A protein surface that mixes charged side chains with exposed nonpolar ones sets a binder two tasks at once. It must cover the greasy patches closely, and it must offer a partner to each charge that it takes away from water. The mostly helical site considered here, on a STAS domain-containing protein from Leptotrichiaceae, is such a surface, and the binder is a nanobody. None of these nanobodies has been made or assayed, so every structure and binding effect is a prediction.

The target sequence is: MDNFLYAKLNNEYVFKICGKATMKNSKIFSDFVDDKINESEGISFDMSETTYMDSTFLGLVAKYSIDVKMNKGKSLVILNPSEEAYMFLKQTGIIKFIELISKEDISNYTEHISGNDFSNMDEKSKYILEMHEILMGLNEENEKVFKPVVDAMKKVIK

The starting nanobody is: EVQLVESGGGLVQPGGSLRLSCAASGFSFKYYLMSWVRQAPGKGLEWIGRILLNGNTNYNPSLKSLVTISRDNSKNTLYLQMNSLRAEDTATYYCARGYVFGSSGIGDLGIWGQGTTVTVSS

Residues are numbered sequentially along each chain, not by an antibody scheme. Each trial mutates the parent sequence, meaning the best design so far, and is compared with it. At the start, all three binding loops touch the target: CDR1 through S28, Y31 and Y32, CDR2 through L53 and N54, and CDR3 through R97, Y99, V100 and F101.

Trial 1 makes V100P in CDR3, and predicted binding is much weaker. The valine rests against target I66, F97, G137 and L138, and its backbone hydrogen-bonds to that of G137. Proline has no amide hydrogen and restricts the backbone, so it may disrupt this pairing, although the variant cannot be placed reliably enough to tell.

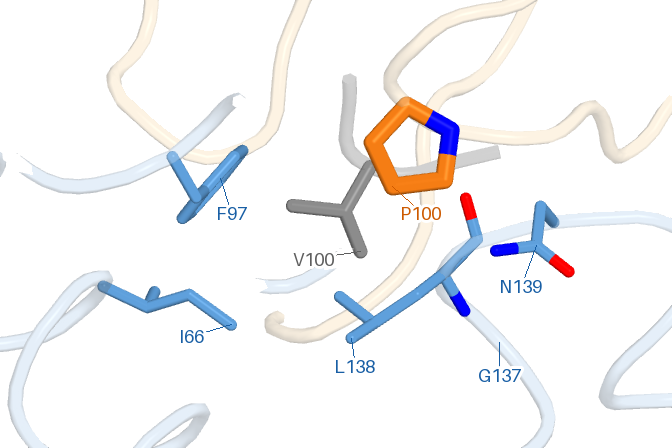
V100P near target I66, F97, G137 and L138, with the old side chain gray, the new one orange and target residues blue. Each close-up shows one of several predicted models, with close polar atoms joined by dashes; the discussion ignores those that don't recur across predictions.

In trial 2, the CDR3 mutation R97Y ranks far worse. The binder's arginine forms a salt bridge with target E143. No dependable model of the new complex emerges, but a neutral tyrosine would leave that glutamate without its positive partner.

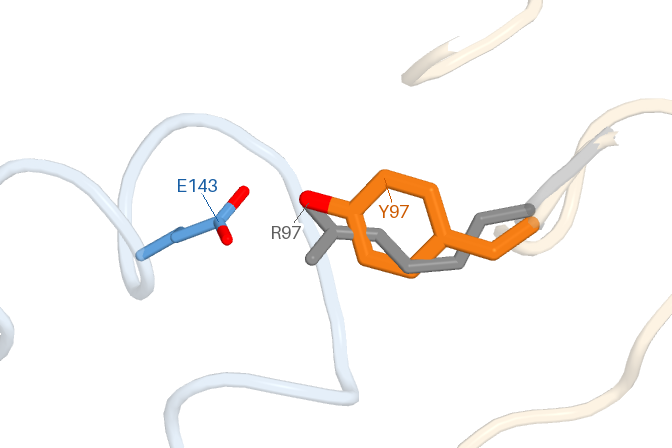
R97Y laid onto the parent's pose, beside target E143.

Trial 3 combines V100K and F101Y, and predicted affinity decreases sharply. Both original side chains touch target F97 and L138, and F101 also reaches N139. The new contacts are uncertain. Burying lysine's charge in valine's nonpolar surroundings is a plausible cost, but it cannot be separated from the effect of the added hydroxyl next door.

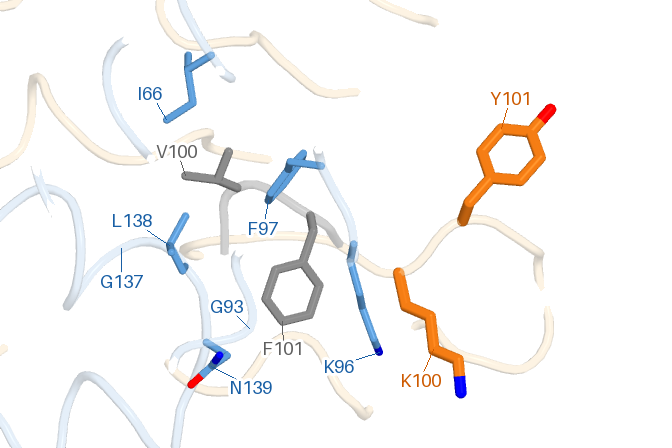
V100K and F101Y overlaid on the parent's pose, near target I66, F97, L138 and N139.

With S28Q and Y32F in CDR1, trial 4 gives a poorer predicted binder. In the parent sequence, S28 hydrogen-bonds to target E133, while Y32 lies against target G137 and hydrogen-bonds to E143. Phenylalanine keeps the ring but lacks the hydroxyl, and glutamine may be too long to stand in for serine. Either could matter, and the variant's position is unresolved.

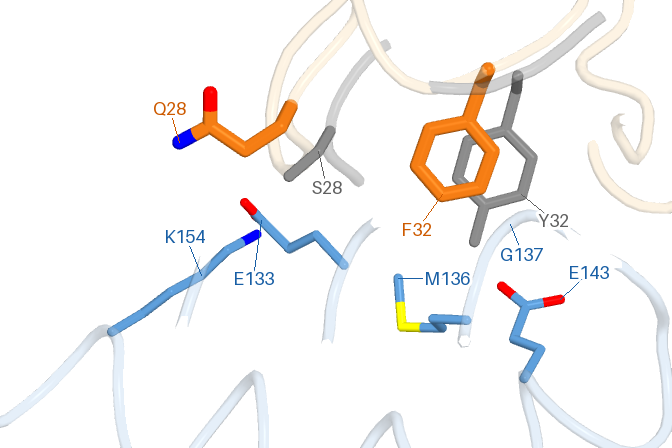
S28Q and Y32F with target E133, G137 and E143.

Trial 5 changes the same positions through S28K and Y32H, which is predicted to diminish binding greatly. Lysine near target E133 looks attractive on paper, but opposite charges also need suitable geometry, and the shorter histidine may not reach target E143. The model is too uncertain to confirm either explanation.

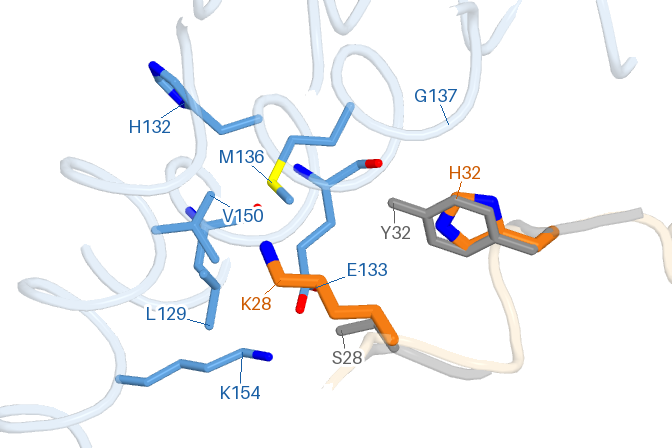
S28K and Y32H superimposed on the parent's pose, near target E133, G137 and K154.

Trial 6 pairs L53W in CDR2 with Y99F in CDR3 and ranks worse. L53 touches target M70, while Y99 lies along target G137 through E140 and hydrogen-bonds to E143. With no trustworthy new arrangement to inspect, the suspects are crowding by tryptophan and loss of the tyrosine hydroxyl.

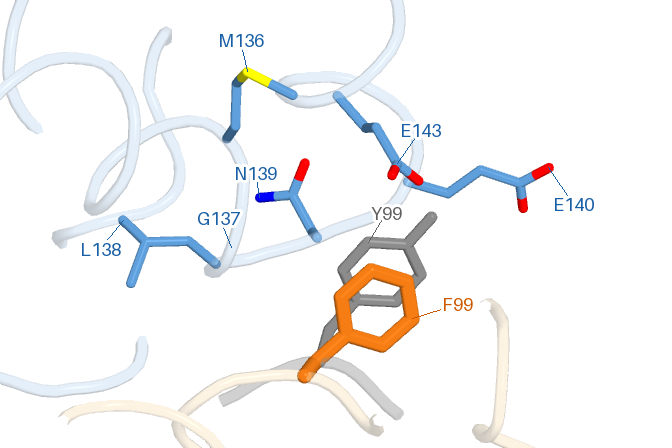
Y99F beside target G137, L138, N139, E140 and E143.

Y32N and F101R, in trial 7, make predicted binding far weaker. Asparagine removes the ring that covers target G137 and probably falls short of E143. Arginine replaces a ring that touches target F97 and L138, and may be repelled by target K96 nearby. These are inferences from the parent, since the variant has no clear placement.

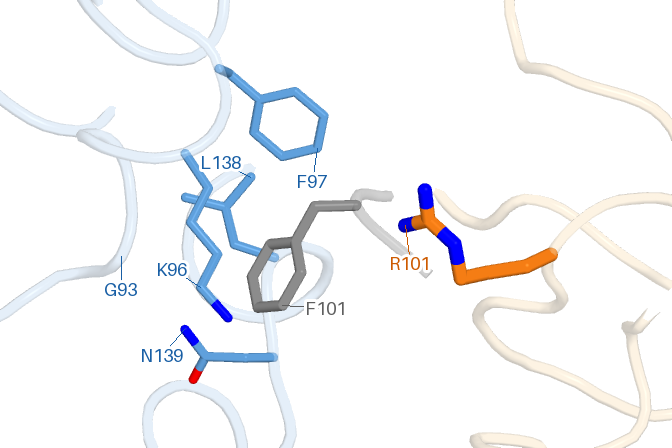
F101R laid onto the parent's pose, near target K96, F97 and L138.

Trial 8 tests V100Y alone, and predicted affinity decreases, though less than with proline. Tyrosine can still make the backbone hydrogen bond to target G137, but is probably too bulky for the space that valine fills between target I66, F97 and L138. Where the ring goes remains unclear.

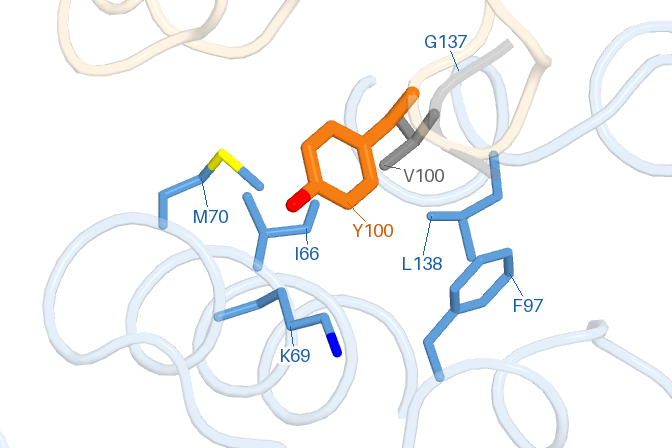
V100Y among target I66, M70, F97 and L138.

In trial 9, Y31T in CDR1 yields a much poorer predicted binder. The tyrosine spreads over target E130, E133 and I134 and hydrogen-bonds to E130. Threonine's contacts cannot be assigned, but its hydroxyl sits close to the backbone, and so short a side chain is unlikely to cover the same stretch of helix.

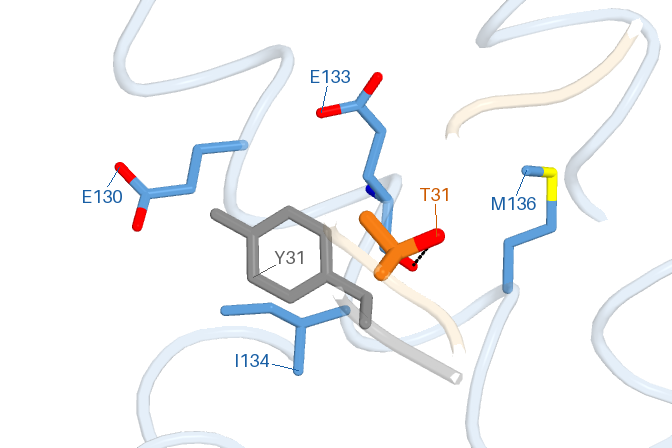
Y31T with target E130, E133 and I134.

Trial 10 introduces Y32V and F101Y, and the design ranks far worse. Valine cannot replace the hydrogen bond to target E143, while the new tyrosine adds a hydroxyl to a ring that lies by target F97 and L138 in the parent. The resulting complex is poorly defined, and neither mutation can be blamed alone.

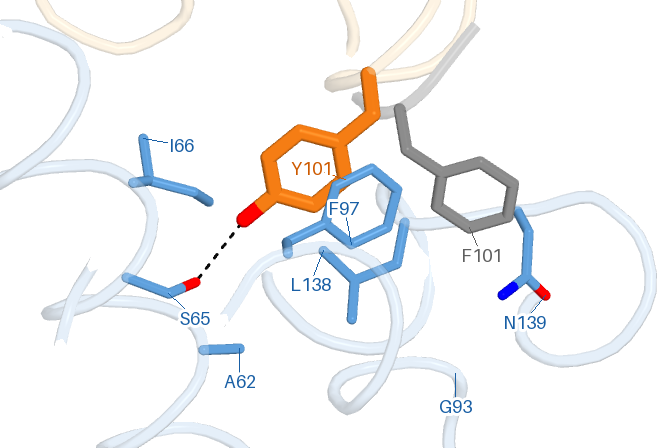
F101Y near target I66, G93, F97 and L138.

Together, N56D and Y99F in trial 11 are predicted to diminish binding severely. N56, in CDR2, only grazes target M70, but aspartate brings negative charge toward a site rich in glutamates. Y99F again removes a hydrogen bond to target E143. Its presence in two losing pairs suggests that the hydroxyl matters, though neither pair isolates it or gives a reliable structure.

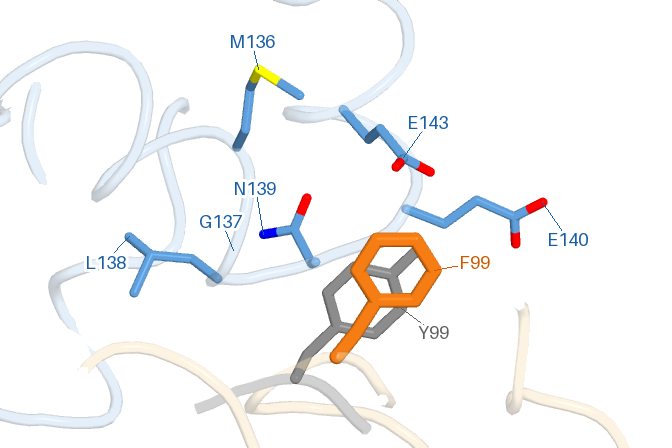
Y99F alongside target M136 through E140 and E143.

Trial 12 carries S28H and Y99T, and predicted affinity decreases steeply. Histidine may fit badly where serine bonds to target E133, and threonine is too small to span target G137 through E140 as tyrosine does. The prediction leaves the new geometry open.

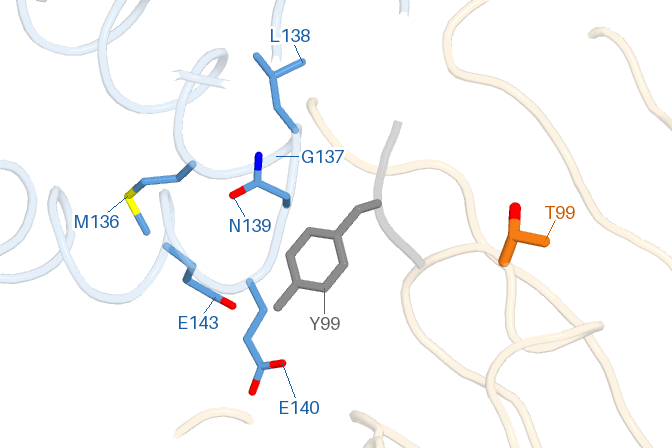
Y99T overlaid on the parent's pose, with target G137, N139, E140 and E143.

For Y99N with V100Y, in trial 13, predicted binding is much weaker. These neighbors both contact target G137 and L138 in the parent sequence. No convincing pose results, but the drop is larger than for V100Y alone, which suggests that losing Y99 carries its own cost.

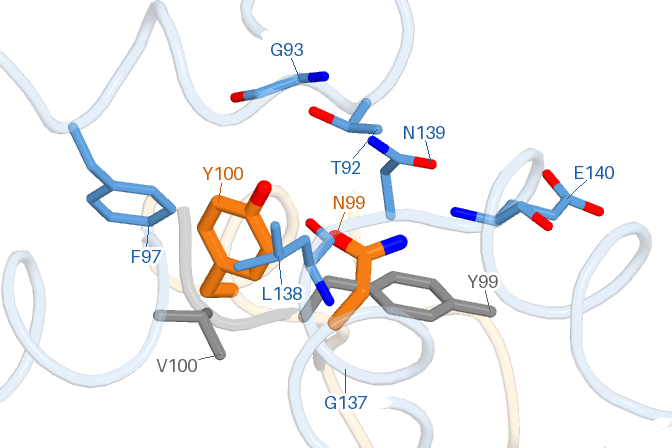
Y99N and V100Y superimposed on the parent's pose, near target F97, G137 and L138.

Trial 14 makes K30R and L33I in CDR1, and the pair is predicted to boost binding. Neither position keeps a consistent contact with the target, before or after. Over in CDR3, however, F101 gains contacts with target G93 and I94 and a backbone hydrogen bond to L138. A shift in how the loops sit is possible, but the mutated residues' own contacts do not explain the gain. Both mutations enter the parent sequence.

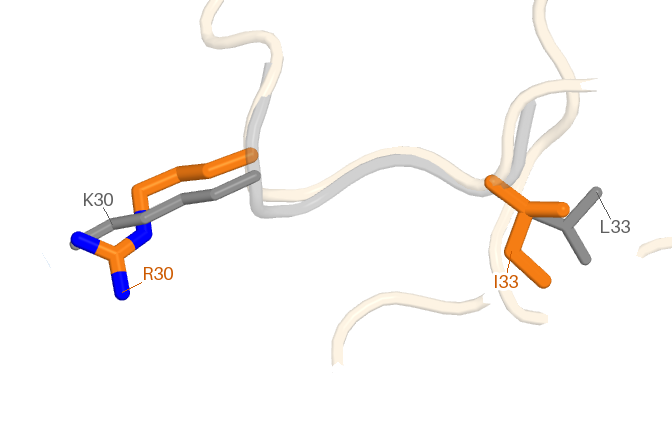
K30R and L33I, with no target residue close enough to be drawn.

On that background, trial 15 adds Y32S and L52I and ranks far worse. Serine lacks the ring and reach that let Y32 touch target G137 and E143. Isoleucine changes the branching of a CDR2 side chain that leans on target M70. The new contacts are unknown, but the result matches the other losses that involve replacing Y32.

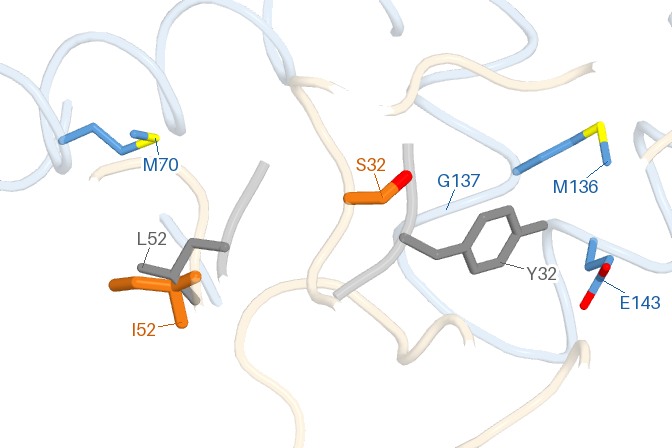
Y32S and L52I with target M70, G137 and E143.

Trial 16 tests F101I, and predicted affinity increases. Isoleucine keeps the contacts with target G93 and L138, including the backbone hydrogen bond, and trades I94 and F97 for K96. An aromatic ring is evidently dispensable here, and a smaller side chain may sit more easily. F101I is carried forward.

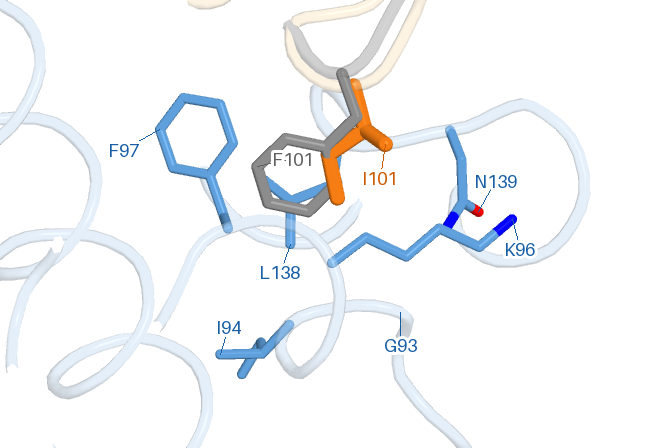
F101I among target G93, I94, K96, F97 and L138.

In trial 17, G98A and I101D in CDR3 give a better predicted binder, and both are kept. Where isoleucine merely touches target K96, aspartate forms a salt bridge with it. The backbone bond to target L138 persists, while packing shifts from G93 and L138 to F97 and N139. Elsewhere, binder L53 loses a contact with target I66. The charge pair is an appealing explanation, but alanine may also help by stiffening the loop, even though position 98 makes no lasting target contact in either form.

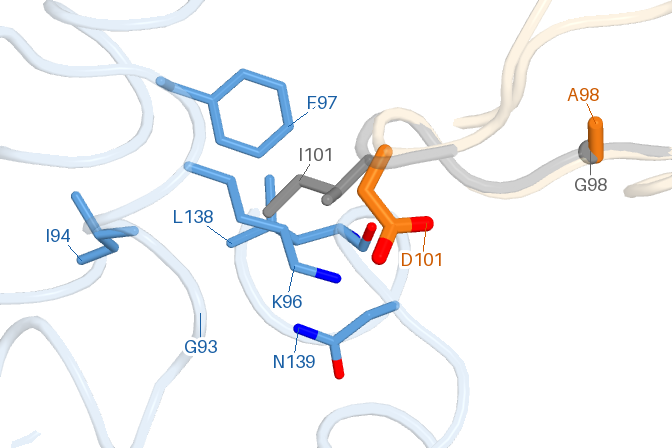
G98A and I101D near target K96, F97, L138 and N139.

The best design overall carries K30R, L33I, G98A and F101D relative to the start. It ranks far better than the starting nanobody, and its interface is predicted with confidence.

Its sequence is: EVQLVESGGGLVQPGGSLRLSCAASGFSFRYYIMSWVRQAPGKGLEWIGRILLNGNTNYNPSLKSLVTISRDNSKNTLYLQMNSLRAEDTATYYCARAYVDGSSGIGDLGIWGQGTTVTVSS

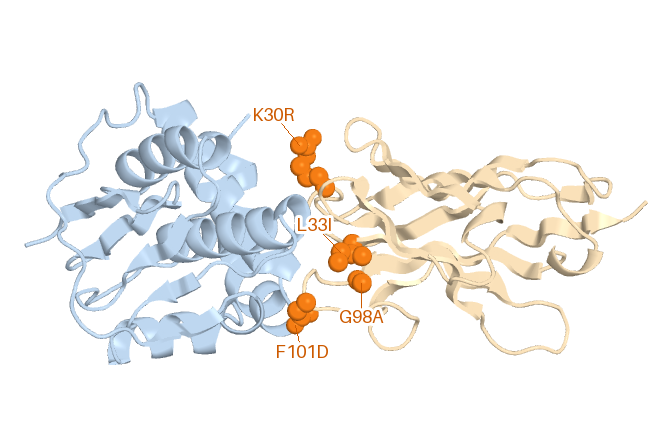
The whole final complex, with the target pale blue, the binder pale orange and side chains that differ from the start as orange spheres.

The predictions favor a binder whose CDR3 pairs its backbone with target G137 and L138. At binder position 100 they prefer compact, nonpolar valine against target I66 and F97, over either proline or a bulky ring. At position 101, isoleucine ranks above phenylalanine, and aspartate facing target K96 ranks higher still when accompanied by A98. R30 and I33 are favored as a pair, apparently for indirect reasons.

Around this center, the predictions favor giving target E143 a positive partner, binder R97, and the hydroxyls of Y32 and Y99, whose rings also cover target G137. The evidence for these two tyrosines comes from paired mutations. Binder Y31 supplies a broad ring against target E133 and I134, and the small, polar S28 hydrogen-bonds to target E133 and K154. In CDR2, L52 and L53 cover target M70, while N54 and N56 hydrogen-bond to its backbone. The changes to avoid, by these predictions, are stripping E143 of its partners, shrinking the interface tyrosines, crowding position 100 and, more tentatively, placing positive charge at binder positions 100 or 101.